Client: Which surface of the target does the binder cover? The target is an S-adenosylmethionine-dependent methyltransferase Rv2258c-like winged HTH domain-containing protein from the Terrabacteria group, possibly just one domain of it.

Target sequence: MTNFNNQEAEDFAEKTLTMLNGAMLGIMMSIGHRTNLFETMAHMEASTSQEIAETAGLNERYVREWLSAMASGGVVEYNVVGHVFQLPVTSRQVV

Starting binder, a 70-residue minibinder: PSSLAKLYNELERIASPRPGRAKVINPFLRLFKDALKKKAAEGEDDDDLTAEEMVEGIKPGIVKLLRSPQ

Predicted complex (target, then binder):
Amino acid sequence: MTNFNNQEAEDFAEKTLTMLNGAMLGIMMSIGHRTNLFETMAHMEASTSQEIAETAGLNERYVREWLSAMASGGVVEYNVVGHVFQLPVTSRQVV
Amino acid sequence: PSSLAKLYNELERIASPRPGRAKVINPFLRLFKDALKKKAAEGEDDDDLTAEEMVEGIKPGIVKLLRSPQ
Repeated sequence: MTNFNNQEAEDFAEKTLTMLNGAMLGIMMSIGHRTNLFETMAHMEASTSQEIAETAGLNERYVREWLSAMASGGVVEYNVVGHVFQLPVTSRQVV
Repeated sequence: PSSLAKLYNELERIASPRPGRAKVINPFLRLFKDALKKKAAEGEDDDDLTAEEMVEGIKPGIVKLLRSPQ
């Protein structure tokens, strides 16, 4: 079984993807702080992107994309029922 | 952004399939693209930007989009 080099390439590619996703997520988290999106969500129940954008005083189209990134990165919870996002207690301790 | 997308896609091809891998790149690139379009509409020429200038402008550009009127 000479599968070791393929496994090394797969491991490196996975590690690099994790690093790239982390870098992009870090940029998006910085934006969340600069725009007070995290602070806004910390004081809200699970809410739609429209409700979050209105409360934060921000553009919903782009809040929608920011929320998509946060949910994909596991920072924000997304519930498909009602299309609501929430900043969970565990994320509040870090952000 | 086509270079980042190209690199990302190649890494996905090499990596084992993984359900639930975080997919931050799609919303990130959509914001990045619109931030560049807004800079170009304001008369800035992205063709002459260095990589450092692009990185320096990405966060303020996205913040500007978030603060833009509906």

Consultant: A mostly helical surface. On the target, L17, M24, I27, M28, I31 and Y62 offer nonpolar packing, among polar and charged residues such as E14, N21, R34, N59 and E65. The binder lays three helices and adjoining loops across it. Every structure and binding effect I describe is computed, not measured. Each trial is compared with the parent, the best design up to that point.

Client: Tell me plainly whether A22->Y helps or harms binding.

Consultant: Neither, really, in the prediction. The binder's A22, in a loop, makes a backbone hydrogen bond to target N21. Tyrosine instead packs against target E14, L17, T18 and N21, while the binder's Y8 loses its hold on L17 and N21. Gains and losses may cancel, and the parent stays.

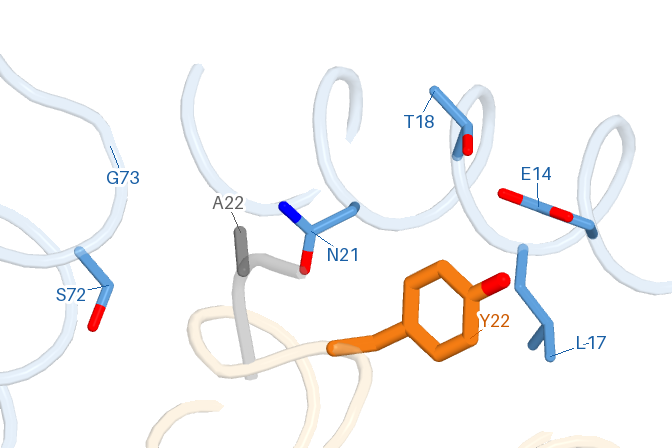
A22->Y beside target E14, L17, T18 and N21, with the old side chain gray, the new one orange and target residues blue. In every panel, a dashed line is a polar contact in that particular model; some don't hold up in repeat predictions, and the text doesn't count them.

Client: How do you rate V63->T?

Consultant: Most likely very harmful to predicted binding. V63, in the binder's third helix, packs against target I31, R34 and T35, and with threonine no reliable bound arrangement emerges. The two side chains have nearly the same shape, so the likely trouble is a hydroxyl where a methyl suits the contact.

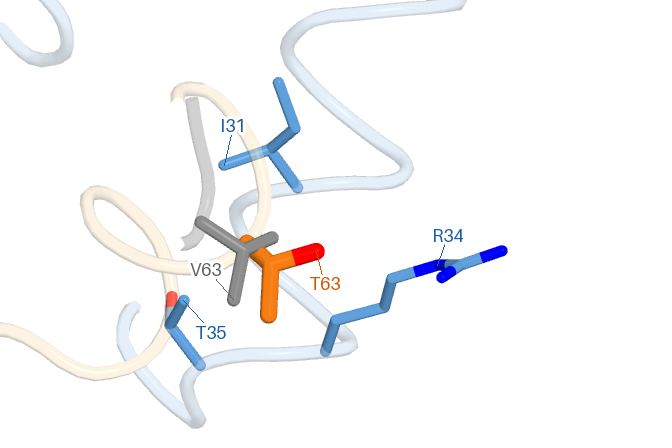
V63->T laid onto the parent's pose, with target I31, R34 and T35.

Client: Does S68->Q reduce affinity for the target?

Consultant: No, computed affinity seems steady. The binder's S68, in the tail after the third helix, hydrogen-bonds to target N59 through both backbone and side chain. Glutamine keeps only the backbone bond, which suggests the serine hydroxyl is dispensable. The mutation is not carried forward.

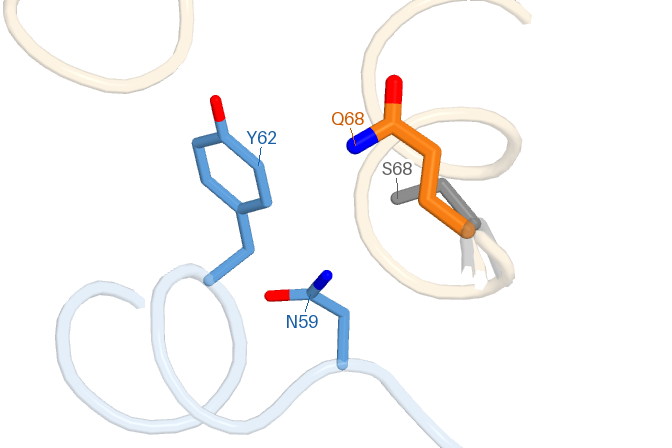
S68->Q near target N59 and Y62.

Client: Tighter or looser binding after L31->N?

Consultant: Much looser, as modelled. L31, in the binder's second helix, rests on target M28, Y62 and E65. The asparagine variant cannot be placed with confidence. A shorter, polar amide is probably a poor substitute for leucine against a methionine and an aromatic ring.

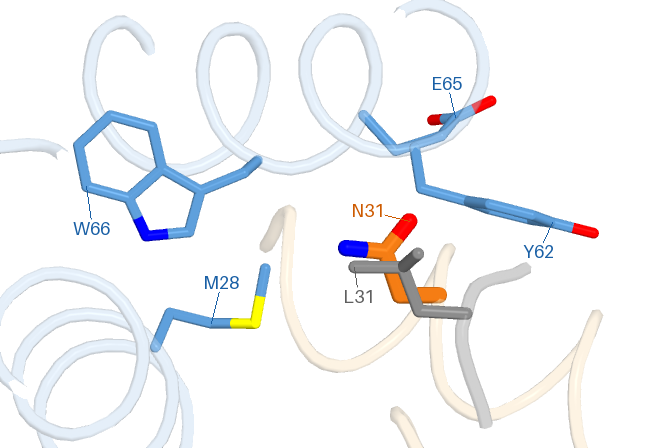
L31->N overlaid on the parent's pose, with target M28, Y62, E65 and W66.

Client: Do V24->Y and F28->W together leave binding unchanged?

Consultant: No, predicted binding drops sharply. Both sit in the binder's second helix, where V24 contacts target M24, L25 and S72, and F28 contacts target M24, I27 and M28. The variant has no dependable pose. Larger rings may crowd this patch, but I cannot divide the blame between them.

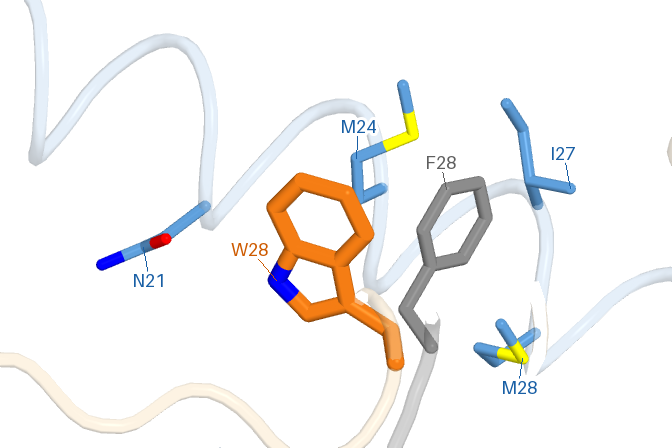
F28->W among target N21, M24, I27 and M28.

Client: True or false: with F28->S, the binder no longer binds as well as the parent.

Consultant: True, it is predicted to bind far less well, and its placement becomes uncertain. Serine is small and polar, so it presumably leaves a gap where the phenyl ring covers target M24, I27 and M28.

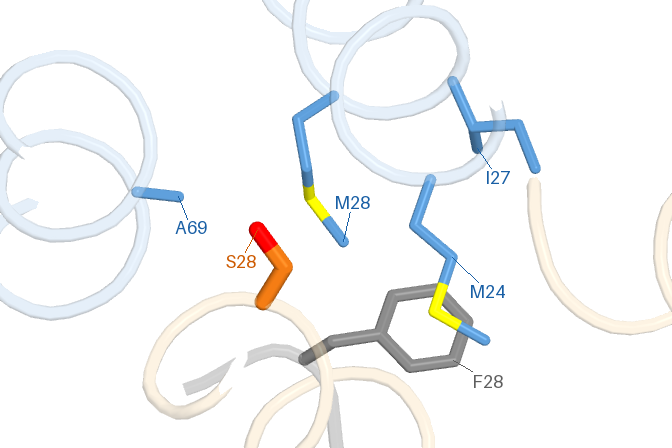
F28->S with target M24, I27, M28 and A69.

Client: Does F28->Y help or harm?

Consultant: It harms predicted binding badly. Tyrosine keeps the ring and only adds a hydroxyl, yet no convincing complex forms. Taken with serine, this suggests that the patch around target M24 and M28 needs a close, wholly nonpolar fit.

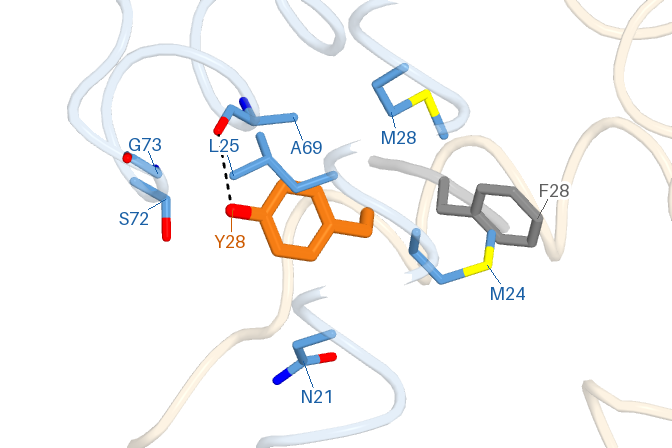
F28->Y surrounded by target N21, M24, L25, M28 and A69.

Client: What is your rating of R21->F?

Consultant: Very harmful, most likely, according to the prediction. The binder's R21, in the loop after the first helix, forms a salt bridge with target E14 and lies against L17. With phenylalanine the pose is unresolved. A ring could pack on leucine but cannot pair with glutamate, so the lost charge is a plausible cause.

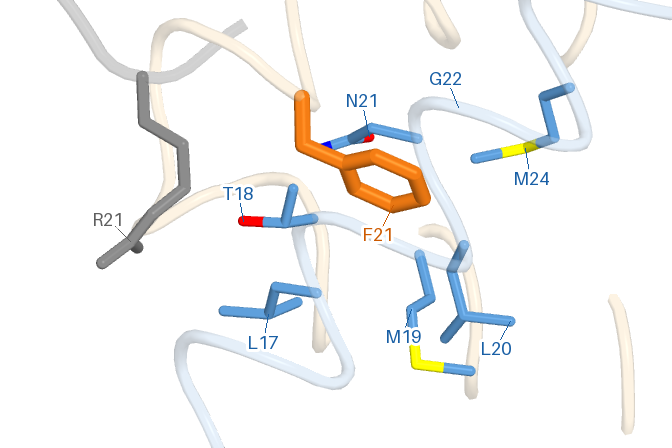
R21->F placed on the parent's pose, near target L17, T18, L20 and N21.

Client: Do R30->Q and L66->E together reduce affinity?

Consultant: Yes, computed affinity seems to fall steeply, with no trustworthy pose. The binder's R30, in the second helix, makes a salt bridge with target E65, while its L66, in the third, packs against target T35, Y62 and V63. One mutation removes a charge pair and the other puts charge into a largely nonpolar contact. Either could be responsible.

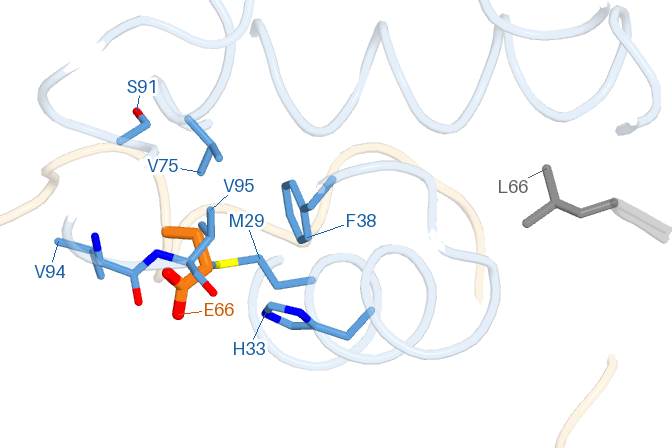
L66->E laid onto the parent's pose, with target M29, H33, F38 and V75.

Client: Is binding tighter or looser with K23->P and K59->I?

Consultant: Tighter, in the prediction, and this becomes the parent. The binder's loop residue K23 only grazes target S72, whereas proline packs against it and may stiffen the loop. Its K59, in the third helix, contacts target I27, S30 and I31 but brings positive charge close to R34. Isoleucine gives up a hydrogen bond to S30, packs on I27 and R34, and removes that likely repulsion. Elsewhere, the binder's I14 gains target L20, and its Y8 leaves target L17 and N21. Neither mutation can take sole credit.

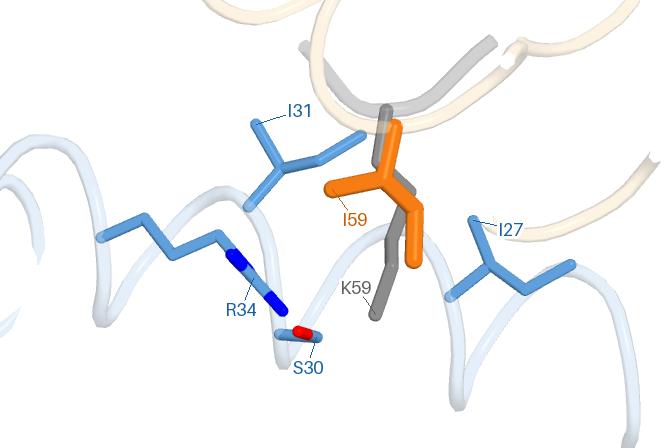
K59->I beside target I27, S30, I31 and R34.

Client: Is binding unchanged by L31->A?

Consultant: No, modelled binding goes down a long way, and the binder finds no reliable placement. Alanine is nonpolar but probably too short to reach target M28, Y62 and E65. Since asparagine fares as poorly, the position seems to need leucine's nonpolar bulk.

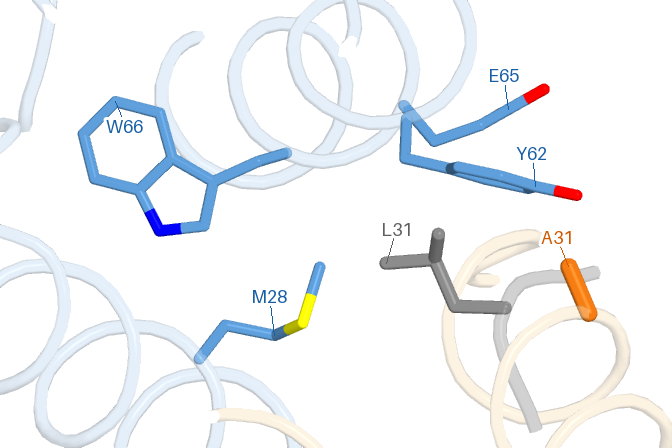
L31->A superposed on the parent's pose, with target M28, Y62, E65 and W66.

Client: True or false: with A22->T and L65->K, the binder falls short of the parent.

Consultant: True, predicted binding is far weaker. In this parent, the binder's A22 packs against target L17 and N21, but threonine makes no lasting contact. At binder position 65, in the third helix, lysine still lies on target Y62 as leucine does, though the binder's D34 loses its hydrogen bond to that tyrosine. Both regions change, so the cause stays open.

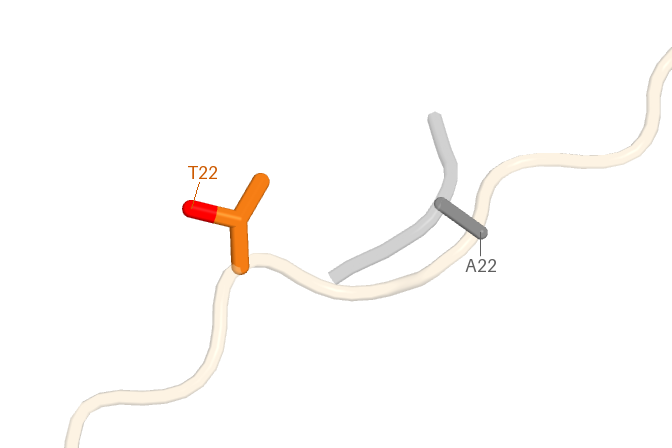
A22->T with the old binder laid onto the new pose and no target residue close enough to draw.

Client: Plainly, does I25->T help or harm?

Consultant: It does great harm to computed binding. I25, in the binder's second helix, now packs against target L20 and N21. Threonine has only a backbone hydrogen bond to N21, and the pose shifts, with the binder's I14 leaving target L20 and its L7 moving in. Isoleucine's larger nonpolar side chain may be what holds this end in place.

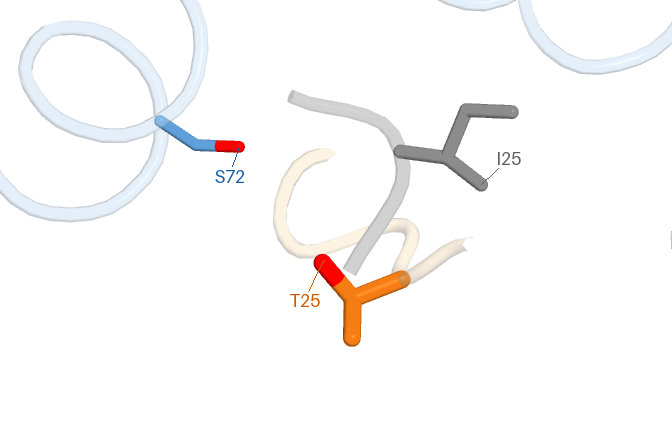
I25->T with the old binder laid onto the new pose, showing target S72.

Client: Rate E10->S combined with I25->A.

Consultant: Most likely very harmful, going by the prediction. Position 10, in the binder's first helix, has no stable target contact before or after. Alanine at 25 loses the packing on target L20 and N21, and nearby contacts rearrange much as with threonine. That points toward I25->A, though this pair alone cannot establish it.

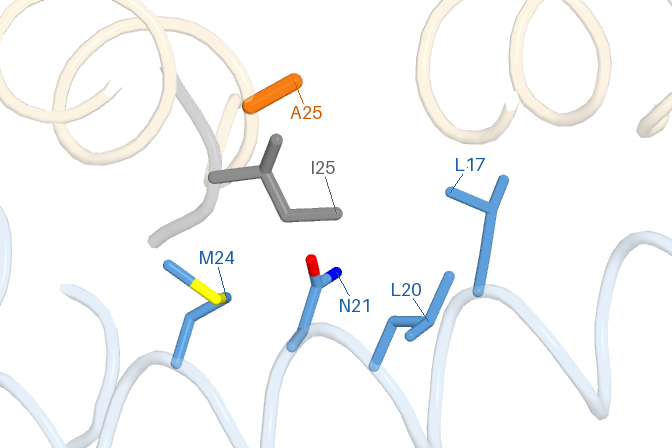
I25->A near target L17, L20, N21 and M24.

Client: Does P1->M lower affinity?

Consultant: No, predicted affinity seems to increase, and this is the new parent. Neither residue at the binder's N-terminus touches the target consistently. Elsewhere, the binder's R21 and I25 gain backbone hydrogen bonds with target N21, and its P23 with target S72, while its A22 loses its packing. The contacts do not explain how the mutation brings this about.

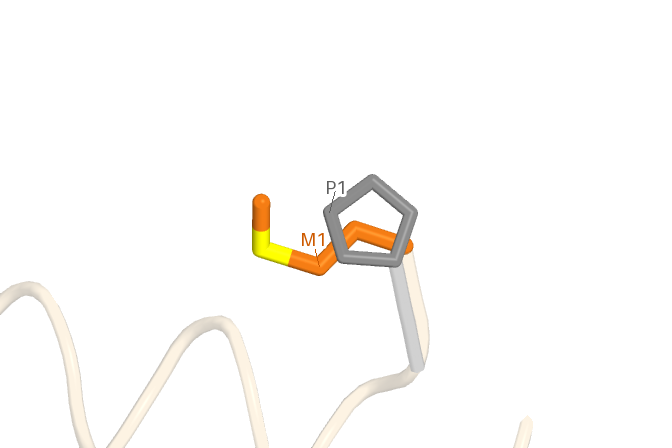
P1->M, with no target residue near enough to draw.

Client: Tighter or looser after A15->R with L65->H?

Consultant: Far looser in the prediction, with no credible pose. The binder's A15, in the first helix, just brushes target L17, and its L65 packs against target Y62. Arginine might crowd the first site, or histidine might suit the second poorly. Both trials that replace L65 do badly, but each includes another mutation.

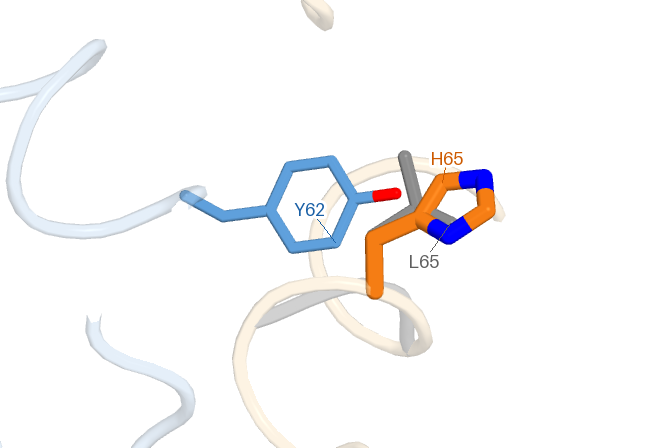
L65->H next to target Y62.

Client: Does I14->V leave binding as it is?

Consultant: Yes, essentially unchanged as computed. I14, in the binder's first helix, touches target L17 and L20, and the shorter valine keeps only L20. The L17 contact appears to matter little here. The parent stays.

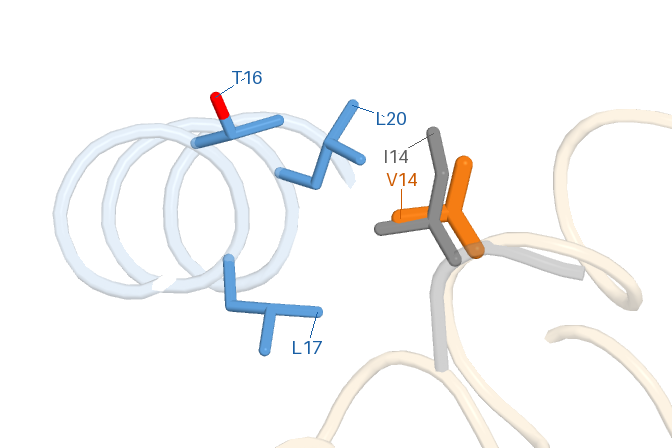
I14->V with target T16, L17 and L20.

Client: True or false: with P60->E, the binder no longer matches the parent's binding.

Consultant: False; it is predicted to bind better, and the mutation is kept. P60, in the binder's third helix, has no regular target contact, whereas glutamate forms a salt bridge with target R34. The binder's E56 now pairs with R34 too, and its I59 gains packing on target I31. Charge complementarity is the likely reason, and removing a proline may also steady the helix.

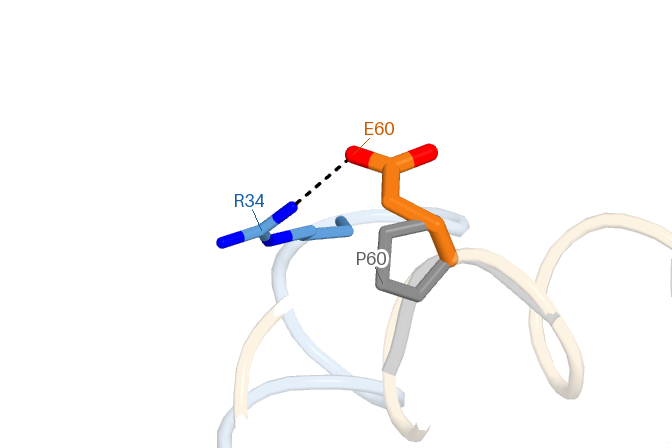
P60->E beside target R34.

Client: Does I25->A by itself help or harm?

Consultant: It harms predicted binding severely. The binder's I25 packs against target L20 and N21 and makes a backbone hydrogen bond with N21. Alanine holds none of these, the pose moves, and the binder's L11 and I14 come off target L20. So this mutation is damaging without E10->S and, like threonine, suggests that isoleucine anchors the region.

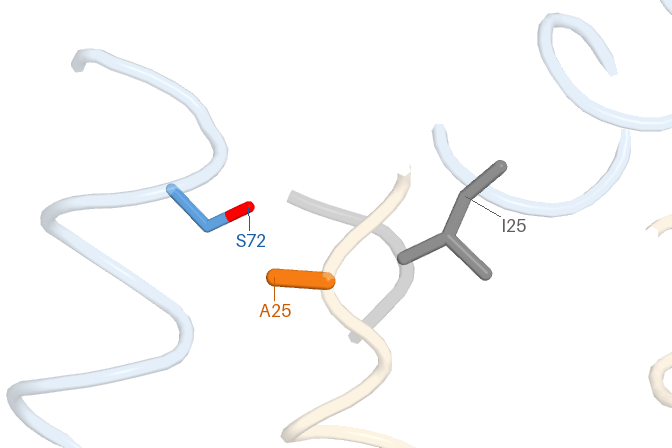
I25->A with the old binder overlaid on the new pose, showing target S72.

Client: Which design is best overall?

Consultant: The one carrying P1->M, K23->P, K59->I and P60->E. It is predicted to bind far better than the start, with a confidently modelled interface.

Its sequence is: MSSLAKLYNELERIASPRPGRAPVINPFLRLFKDALKKKAAEGEDDDDLTAEEMVEGIIEGIVKLLRSPQ

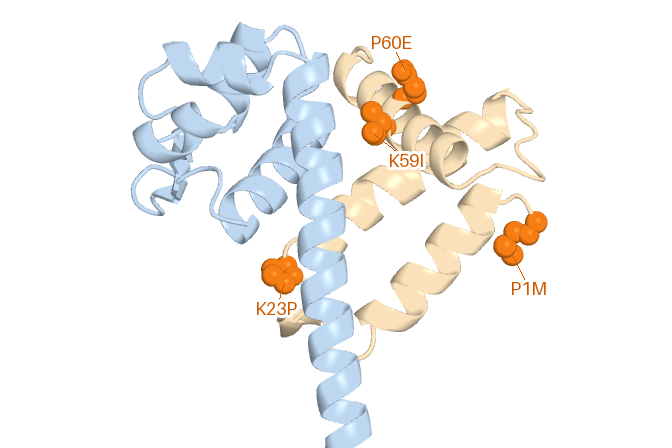
The whole final complex, with the target pale blue, the binder pale orange and side chains that differ from the start as orange spheres.

Client: What does this target want from a binder?

Consultant: The predictions favor a closely fitted nonpolar core: the binder's I25 on target L20 and N21, its F28 on target M24 and M28, its L31 on target M28 and Y62, and its V63 on target I31, R34 and T35. The binder's V24, L65 and L66 add packing, though they change only in paired mutations, so their individual importance is less certain.

Around that core, the predictions favor complementary charge: arginine at binder position 21 for target E14, and glutamate at binder position 60 for target R34. The binder's R30 also pairs with target E65, and its I59 and P23 are favored as a pair. Binder positions 14, 22 and 68 tolerate valine, tyrosine and glutamine respectively, while the benefit of its M1 remains unexplained.

The predictions argue against shrinking the core side chains, adding even a hydroxyl to them, or trading the binder's R21 for an aromatic ring, and, more tentatively, against placing positive charge beside target R34.